Designing an antibody against monomethylamine corrinoid protein 2

How can an antibody cover a greasy patch when charged side chains crowd its edges? The site on monomethylamine corrinoid protein 2 (mtmC2) from Methanosarcina mazei poses this problem, with leucine, proline and methionine lying among acidic and basic residues. Burying nonpolar surface is generally favorable, but taking water away from a charge is costly unless a partner replaces it.

The target sequence is: MTNTEIFNKLTNAIVTQDIAGCAKLTQEALDAGISPLDIITKGLSPGMKIIGDKFEAAEIFLPQIMMSGKAMSSAMEILTPELEKTKVEGEEGTGLAITFVAEGDIHDIGHRLVTTMLGANGFDILDLGVDVLNETVIEEAAKRKGQKIILVGSALMTTSMLGQKDLMDRLREENLRDSVKCMFGGAPVSDKWIDEIGADATAENAAEAAKVALNVMK

The starting antibody Fv, with its heavy and light variable domains, is: VH: QVQLVESGGGVVQPGRSLRLSCAASGFTFSRYAMHWVRQAPGKGLEWVAVISFHGDYKYSVDSVKGRFTISRDNSKNTLFLQMNSLRAEDTAVYYCARYSFYSGAFDVWGQGTTVTVSS VL: QSVLTQPPSVSAAPGQKVTISCSGSSSNIGKNYVYWYQQLPGTAPKLLIYDNNKRPSGIPDRFSGSKSGTSTTLGITGLQTGDEADYYCGAWDSSLSAWVFGGGTKLTVL

Co-folded model of the target and the binder:
Amino acid sequence: MTNTEIFNKLTNAIVTQDIAGCAKLTQEALDAGISPLDIITKGLSPGMKIIGDKFEAAEIFLPQIMMSGKAMSSAMEILTPELEKTKVEGEEGTGLAITFVAEGDIHDIGHRLVTTMLGANGFDILDLGVDVLNETVIEEAAKRKGQKIILVGSALMTTSMLGQKDLMDRLREENLRDSVKCMFGGAPVSDKWIDEIGADATAENAAEAAKVALNVMK
Amino acid sequence: QVQLVESGGGVVQPGRSLRLSCAASGFTFSRYAMHWVRQAPGKGLEWVAVISFHGDYKYSVDSVKGRFTISRDNSKNTLFLQMNSLRAEDTAVYYCARYSFYSGAFDVWGQGTTVTVSS
Amino acid sequence: QSVLTQPPSVSAAPGQKVTISCSGSSSNIGKNYVYWYQQLPGTAPKLLIYDNNKRPSGIPDRFSGSKSGTSTTLGITGLQTGDEADYYCGAWDSSLSAWVFGGGTKLTVL
């Protein structure tokens, strides 16, 4: 089986919610000598993009995107240890992404997509989960002062703009603003709002978020 | 302790309505997708509906679509199922269930509430 | 009729081993992870096995799960009278876009 055939099968397994098949194909790809990063970027992530686009177009609904997310998560359970074995010391790190959901329903699924895409693009991940208080974000950033950090609030598609401002104000009050980069997304979030609160960037979807985060961390 | 407690079941005639409630305690309710699963007498379990964390997205199986509406009130830690136009085949024990994304399974269930639809 | 097929009952003596089978199709068990639930008399269903063979915290290792093709098996060793319950298999079905379950197996410990 060619690498292209393996990547196409991985993509299809995500799109069709073939959870056991996705895990099996991931292991087969590793056994064939395909790098974990190539498996993610060429096989799995394109599948998550397709499923996300279908969800936005109302071609699929809540159960299907939930189960495509499970397929991705199952593959990442296999790949994460392998990425840790192959991570090369001395390579300039992309940084740590601290991901969190302040509020929003679909955002746990979107949060996982954003988190996965950031990891796929070389970020180390600290996933704080859902219903995360600004205090918790600040505490985790303070613990890691001196590290290359980006804060990624994926719940911003439905989140109160006041909470984003409060987080930025508290980062400045704690003398942490210059220690981190901050990215927020969501339908109400504009470039004007990002400038107003003094954050670094915004993104409209999970794939864009990873690209924007890479650019911000340069 | 993590707990789900259903209520609102009863005996009703075909065509009538019932509203089921499920009170959640011992966990952060707003962090979980919630489901209804039913079990007709002498039959297996049947998945009925799912609702996202804050209620923005919902889905129901075809057999109840248009008749049943799942909803939630996170300020009261309560899940609901509004059942309209009830039919004899809706007779079942109704369970609320918490879905764990990481296990991909229903990891917490209530004791169930019984709905009987008969003349 | 349940989408997944289980025997209606099984029995064994205390201390013995029992297995409970569950058959599905390529669109559910064949493609997807399987789950097992225990429902003790008068109690809520309880998750025993997830992702084919994994146990939640608190489930003893005498409960085991396996999957082959379109079938799954729950194994119980060292049977105890407290194991008397109904047992259900479950899986996601990609064709139906639904979570599907078996009809249940009543375990009697004689």

All structures and binding effects here are computed, and none is measured. Numbering runs sequentially along each chain and follows no antibody scheme. Antibody residues are marked heavy or light. Each step makes swaps in the working design, the best one so far, and is compared with it.

1. Heavy S100Y and F101H change neighboring residues in CDR-H3. Heavy S100 has no steady contact, while heavy F101 rests against target G69, K70, S73 and R112. Would this variant bind better or worse than the starting design? Far worse, by prediction. The model cannot place the antibody with confidence, so no contacts explain the loss, and neither swap can be blamed alone. Both are dropped.

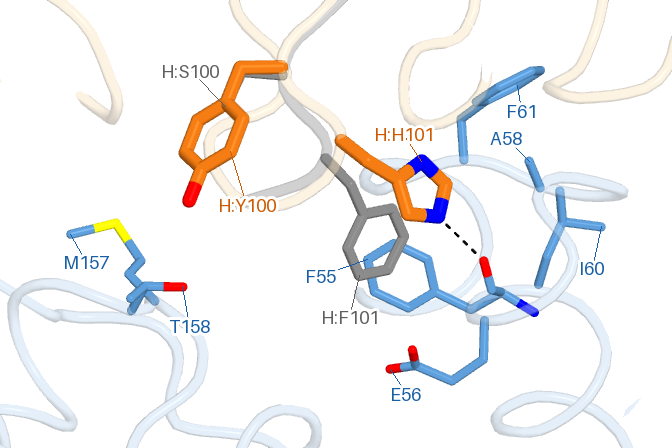
Heavy F101H and S100Y near target F55, F61 and M157, with the old binder laid onto the new pose, old side chains in gray, new ones in orange and target residues in blue. Throughout, dashed lines are the polar contacts of just the one model drawn; some don't hold up in repeat predictions, and the text doesn't count them.

2. Heavy S100T, F101W and Y102D rewrite the same loop. Heavy S100 lacks a steady partner, heavy F101 lies against target G69, K70, S73 and R112, and the backbone of heavy Y102 hydrogen-bonds to target K70. Is the predicted effect on affinity positive, negative or null? Positive, and all three swaps are kept. Heavy W101 meets target M66 and I106, while heavy D102 retains the backbone bond and forms a salt bridge with target R112. Heavy T100 finds no partner. The nonpolar packing or the charge pair may help, but neither is tested alone.

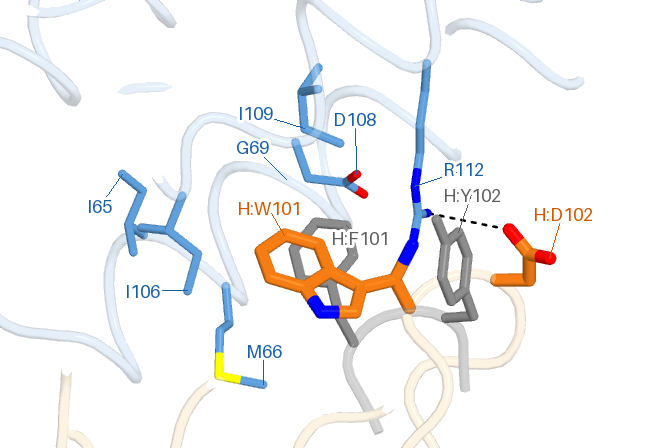
Heavy F101W and Y102D with target M66, I106, D108 and R112.

3. Heavy R31S in CDR-H1 accompanies heavy D102Y and G104A in CDR-H3. Heavy R31 grazes target L128, heavy D102 bonds to target K70 and R112, and heavy G104 grazes target K70. Is this a gain, a loss or neutral for predicted binding? Probably a loss, so the working design stands. Heavy S31 hydrogen-bonds to target G104 and H107, and heavy A104 presses on target K70. However, the pose shifts, the salt bridge goes, and light K31 loses its backbone bond to target I19. These losses may outweigh the new contacts.

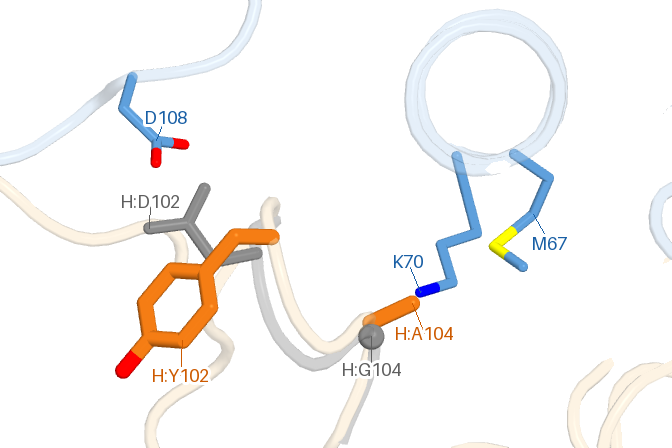
Heavy D102Y and G104A with target M67, K70 and D108, the old binder laid onto the new pose.

4. Heavy T100D, W101L and D102Y replace a threonine without a partner, a tryptophan against target M66 and I106, and an aspartate paired with target R112. Is the variant a stronger binder? No, it is predicted to bind about as well and is set aside. Heavy D100 has no steady contact, heavy L101 only brushes target K70 and R112, and heavy Y102 keeps just the backbone bond. The contacts do not explain why giving up both packing and a salt bridge costs so little.

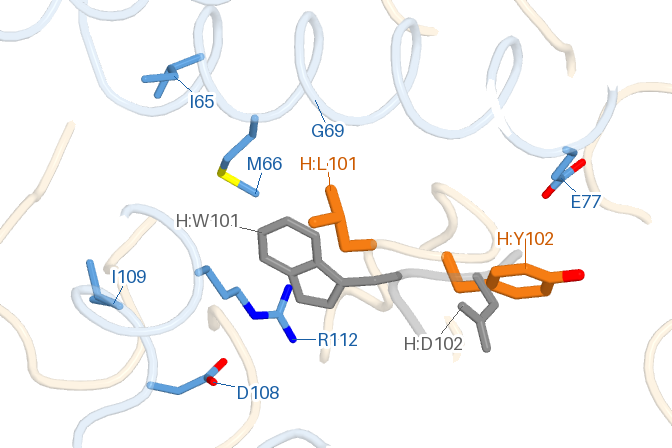
Heavy W101L and D102Y with target M66, E77, D108 and R112.

5. Heavy S30R in CDR-H1 joins heavy W101D and light G90Q in CDR-L3. Of the old residues, only heavy W101 steadily touches the target, at M66 and I106. Would binding be better or worse? Better, the model predicts, and all three enter the working design. Heavy R30 hydrogen-bonds to the backbone of target D131, while light Q90 makes no steady contact. Heavy D101 sits near target D108, a normally unfavorable meeting of like charges. The new bond or a change in loop shape might compensate, but the credit cannot be assigned.

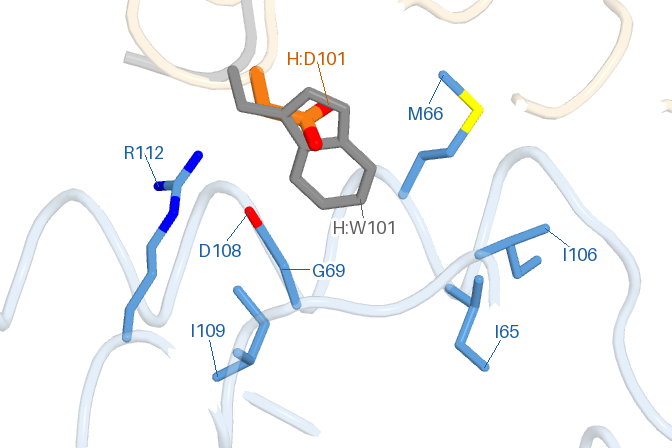
Heavy W101D with target M66, I106, D108 and R112.

6. Heavy A33V, H54S and D102Y alter all three heavy CDRs. Heavy A33 brushes target M66, heavy H54 lies against target G104 and D131, and heavy D102 pairs with target R112. Is the computed effect on affinity positive, negative or null? Null, so nothing is kept. The larger heavy V33 packs against target M66, heavy S54 touches only target G104, and heavy Y102 lies against target R112 and hydrogen-bonds to it. The tyrosine's contacts may stand in for the salt bridge.

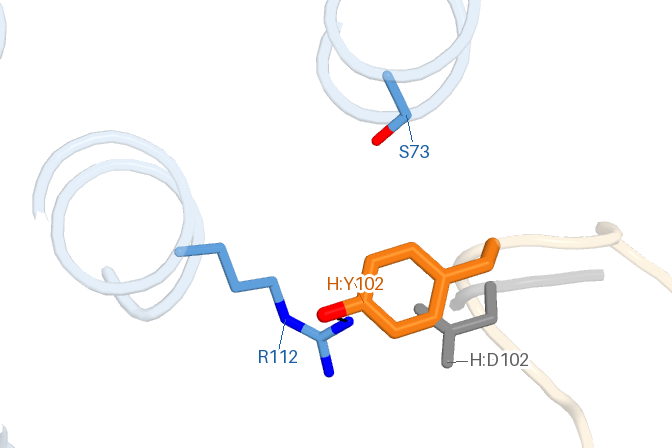
Heavy D102Y with target S73 and R112.

7. Heavy A33V and D102Y now come with heavy G104A. The old alanine and glycine skim target M66 and K70, respectively, and the aspartate pairs with target R112. Gain, loss or neutral? Predicted binding is neutral, and the working design stays. Heavy V33 and A104 fit more closely against those same neighbors, while heavy Y102 reaches target S73 and hydrogen-bonds to target E77. The added contacts may simply offset the lost charge pair.

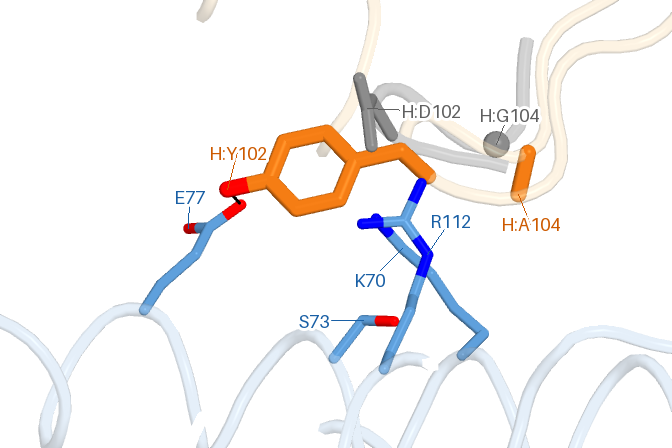
Heavy D102Y and G104A with target K70, S73, E77 and R112.

8. Heavy D102Y is combined with light W92Y in CDR-L3. The aspartate pairs with target R112, and the tryptophan covers target P63 and M67. Does this make a stronger binder? No, its expected affinity is about the same, and neither swap is kept. Light Y92 preserves the packing and adds a hydrogen bond to target Q64, while heavy Y102 hydrogen-bonds to target D108 and R112. Either aromatic side chain at light 92 seems able to cover this nonpolar patch.

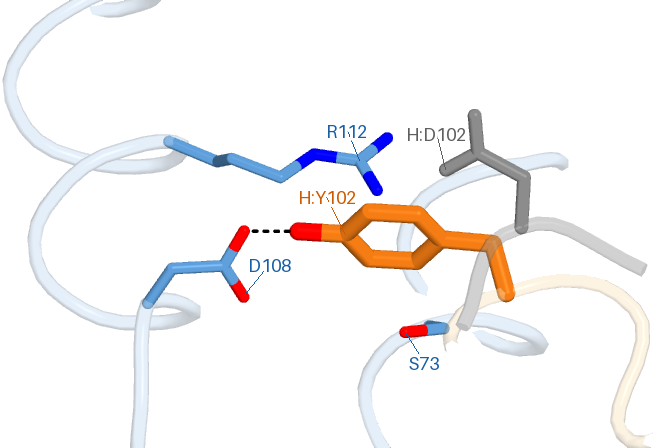
Heavy D102Y with target S73, D108 and R112.

9. The swaps are heavy R31S, heavy T100Y and light A91S in CDR-L3. Heavy R31 hydrogen-bonds to the backbone of target L128, and the other two residues lack steady contacts. Would the variant bind better or worse? Neither, by prediction, so it is left behind. Heavy S31 only skims target V130 and D131, and heavy Y100 and light S91 find no partners. Heavy R30 loses its bond to target D131, but new packing by heavy R30 and F53 may compensate.

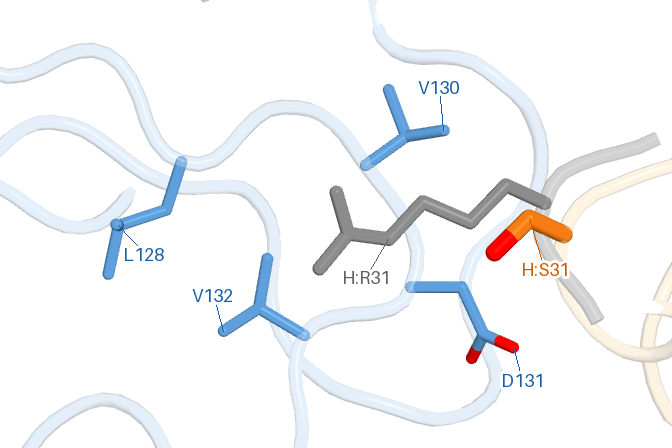
Heavy R31S with target L128, V130, D131 and V132.

10. Heavy R31S, A33V, H54S, T100Y and D102Y arrive together. Beforehand, the arginine bonds to target L128, the alanine grazes target M66, the histidine meets target G104 and D131, the threonine has no partner, and the aspartate pairs with target R112. Is the predicted effect on affinity positive, negative or null? Slightly positive, and all five are carried forward. Heavy Y102 lies across target D108, R112 and V130, hydrogen-bonding to the aspartate and keeping its backbone bond to target K70. Heavy S31 touches target D131, while the other three make little or no contact. The tyrosine's fit may help, but each swap has appeared before without a gain, which suggests that the combination matters.

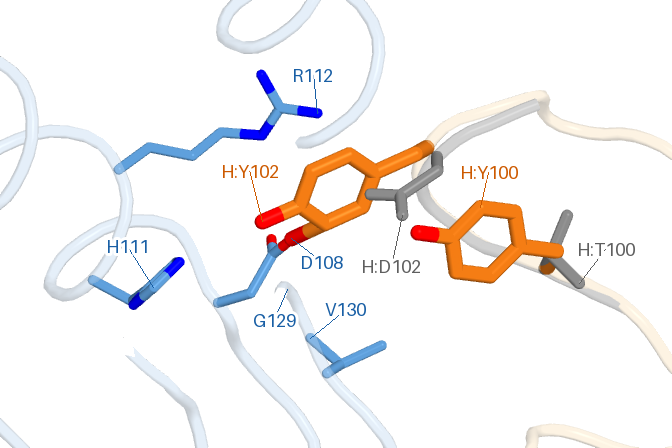
Heavy D102Y and T100Y with target D108, R112 and V130, the old binder laid onto the new pose.

11. Light K31T changes a CDR-L1 lysine that rests on target D18 and makes backbone-to-backbone hydrogen bonds with target I19 and A20. Is it a gain, a loss or neutral for modelled binding? Neutral, and the lysine stays. Threonine makes the same contacts, probably because this position works mainly through its backbone and has little need of a positive charge.

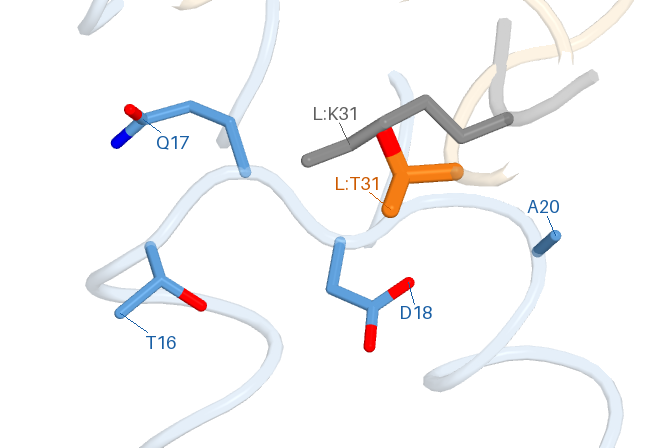
Light K31T with target T16, Q17, D18 and A20.

12. Heavy Y102H replaces the ring that lies across target D108, R112 and V130. Is the histidine variant a stronger binder? No, it is predicted to bind about as well, so tyrosine remains. Heavy H102 touches and hydrogen-bonds to target R112 but gives up the other two neighbors. Like tyrosine and aspartate, it keeps the backbone bond to target K70, which may explain this position's tolerance.

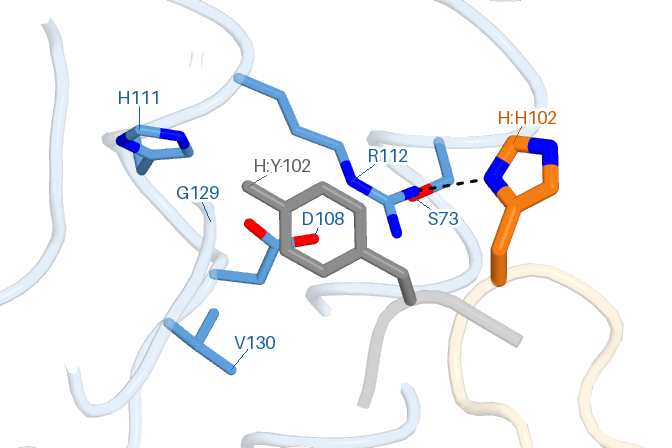
Heavy Y102H with target D108, R112 and V130.

13. Heavy F53Y adds a hydroxyl to a CDR-H2 ring resting on target D105, and heavy G104A adds a methyl where there is now no steady contact. Would the pair bind better or worse than the working design? About the same in the model, and both are dropped. Heavy Y53 extends its packing to target V130, and heavy A104 meets target K70. These additions may bury too little surface to matter.

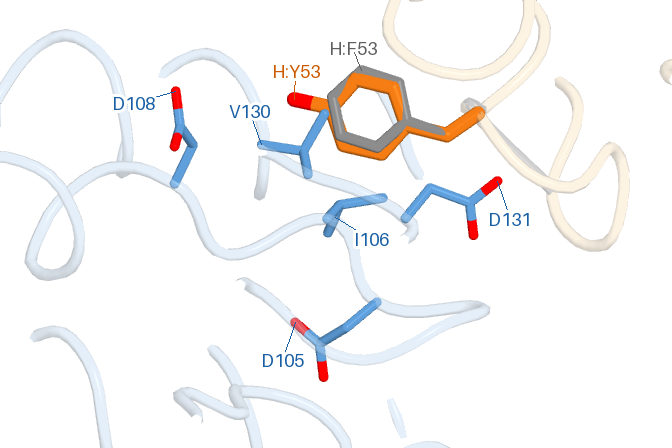
Heavy F53Y with target D105, I106 and V130, the old binder laid onto the new pose.

14. Heavy G104A is now made alone, replacing the CDR-H3 glycine that has no steady partner. Is its computed effect on affinity positive, negative or null? Null, so glycine is retained. The alanine again lies against target K70. Isolating the swap suggests that there is room for a methyl group here but little reward for it.

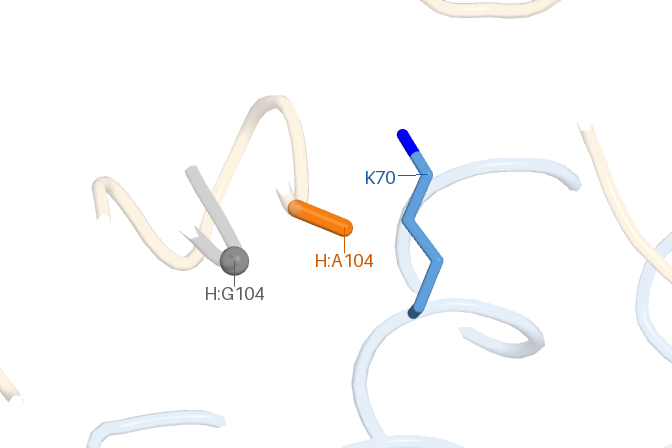
Heavy G104A with target K70.

15. Heavy R30S and S54H restore two starting residues at positions that currently lack steady contacts. Gain, loss or neutral? A slight loss in predicted binding, and neither is kept. Heavy S30 grazes target D131, while heavy H54 packs against target G104 and D105 and hydrogen-bonds to target D105 and D131. These added contacts do not explain the decline. One possibility is that arginine offers a general attraction to this acidic region that serine lacks.

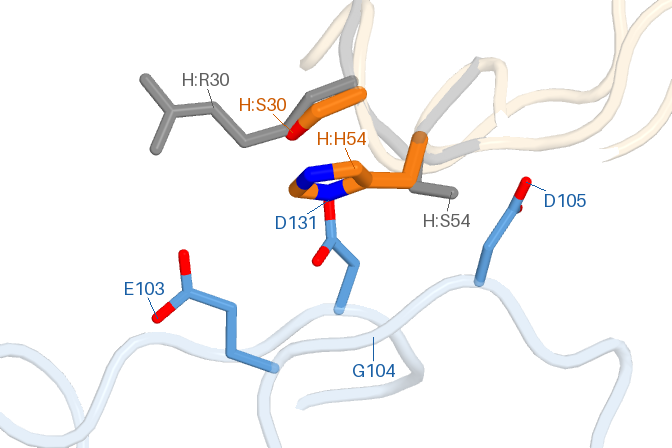
Heavy S54H and R30S with target E103, G104, D105 and D131, the old binder laid onto the new pose.

The best design overall comes from step 10: VH: QVQLVESGGGVVQPGRSLRLSCAASGFTFRSYVMHWVRQAPGKGLEWVAVISFSGDYKYSVDSVKGRFTISRDNSKNTLFLQMNSLRAEDTAVYYCARYYDYSGAFDVWGQGTTVTVSS VL: QSVLTQPPSVSAAPGQKVTISCSGSSSNIGKNYVYWYQQLPGTAPKLLIYDNNKRPSGIPDRFSGSKSGTSTTLGITGLQTGDEADYYCQAWDSSLSAWVFGGGTKLTVL

It carries heavy S30R, R31S, A33V, H54S, S100Y and F101D, plus light G90Q, with heavy 102 back at its original tyrosine. It is predicted to bind far better than the start, and its modelled interface is moderately confident.

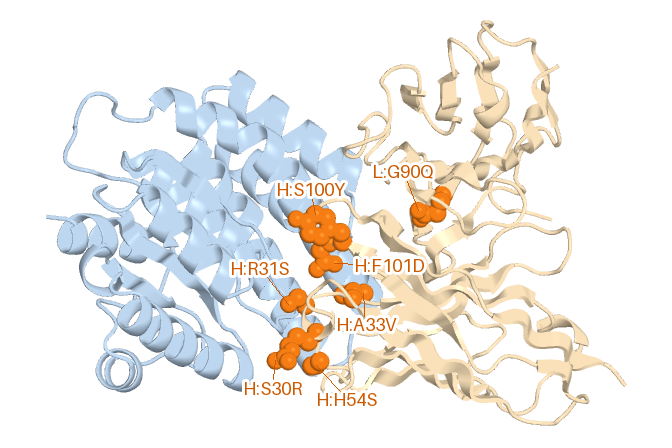
The whole final complex, with the target in pale blue, the binder in pale orange and side chains that differ from the start as orange spheres.

What does this target want from a binder? The predictions favor a largely aromatic cover over target F55, F61, L62, P63, M66 and M67, supplied by heavy V50, Y57, Y59 and Y99 with light W92 and W99. Only light 92 among these is varied, and tyrosine appears acceptable there. Around that cover, light D51 and K54 pair with target K70 and E77, light S97 hydrogen-bonds to target Q64, and light 31 holds target I19 and A20 through its backbone.

At heavy 102, the predictions favor a backbone bond to target K70 and a polar side chain able to reach target R112, with tyrosine, histidine and aspartate all workable. They lean toward arginine at heavy 30, near target D131, although that swap is never isolated. Heavy 101 does not appear to need a ring.

The predictions argue against combining heavy S100Y with F101H in the starting loop, even though heavy Y100 is accommodated in later designs. More tentatively, they discourage changes that shift the pose and loosen the backbone hold of light 31. They also give little reason to add contacts for their own sake, since extra packing at heavy 53 and 104 leaves expected binding about the same.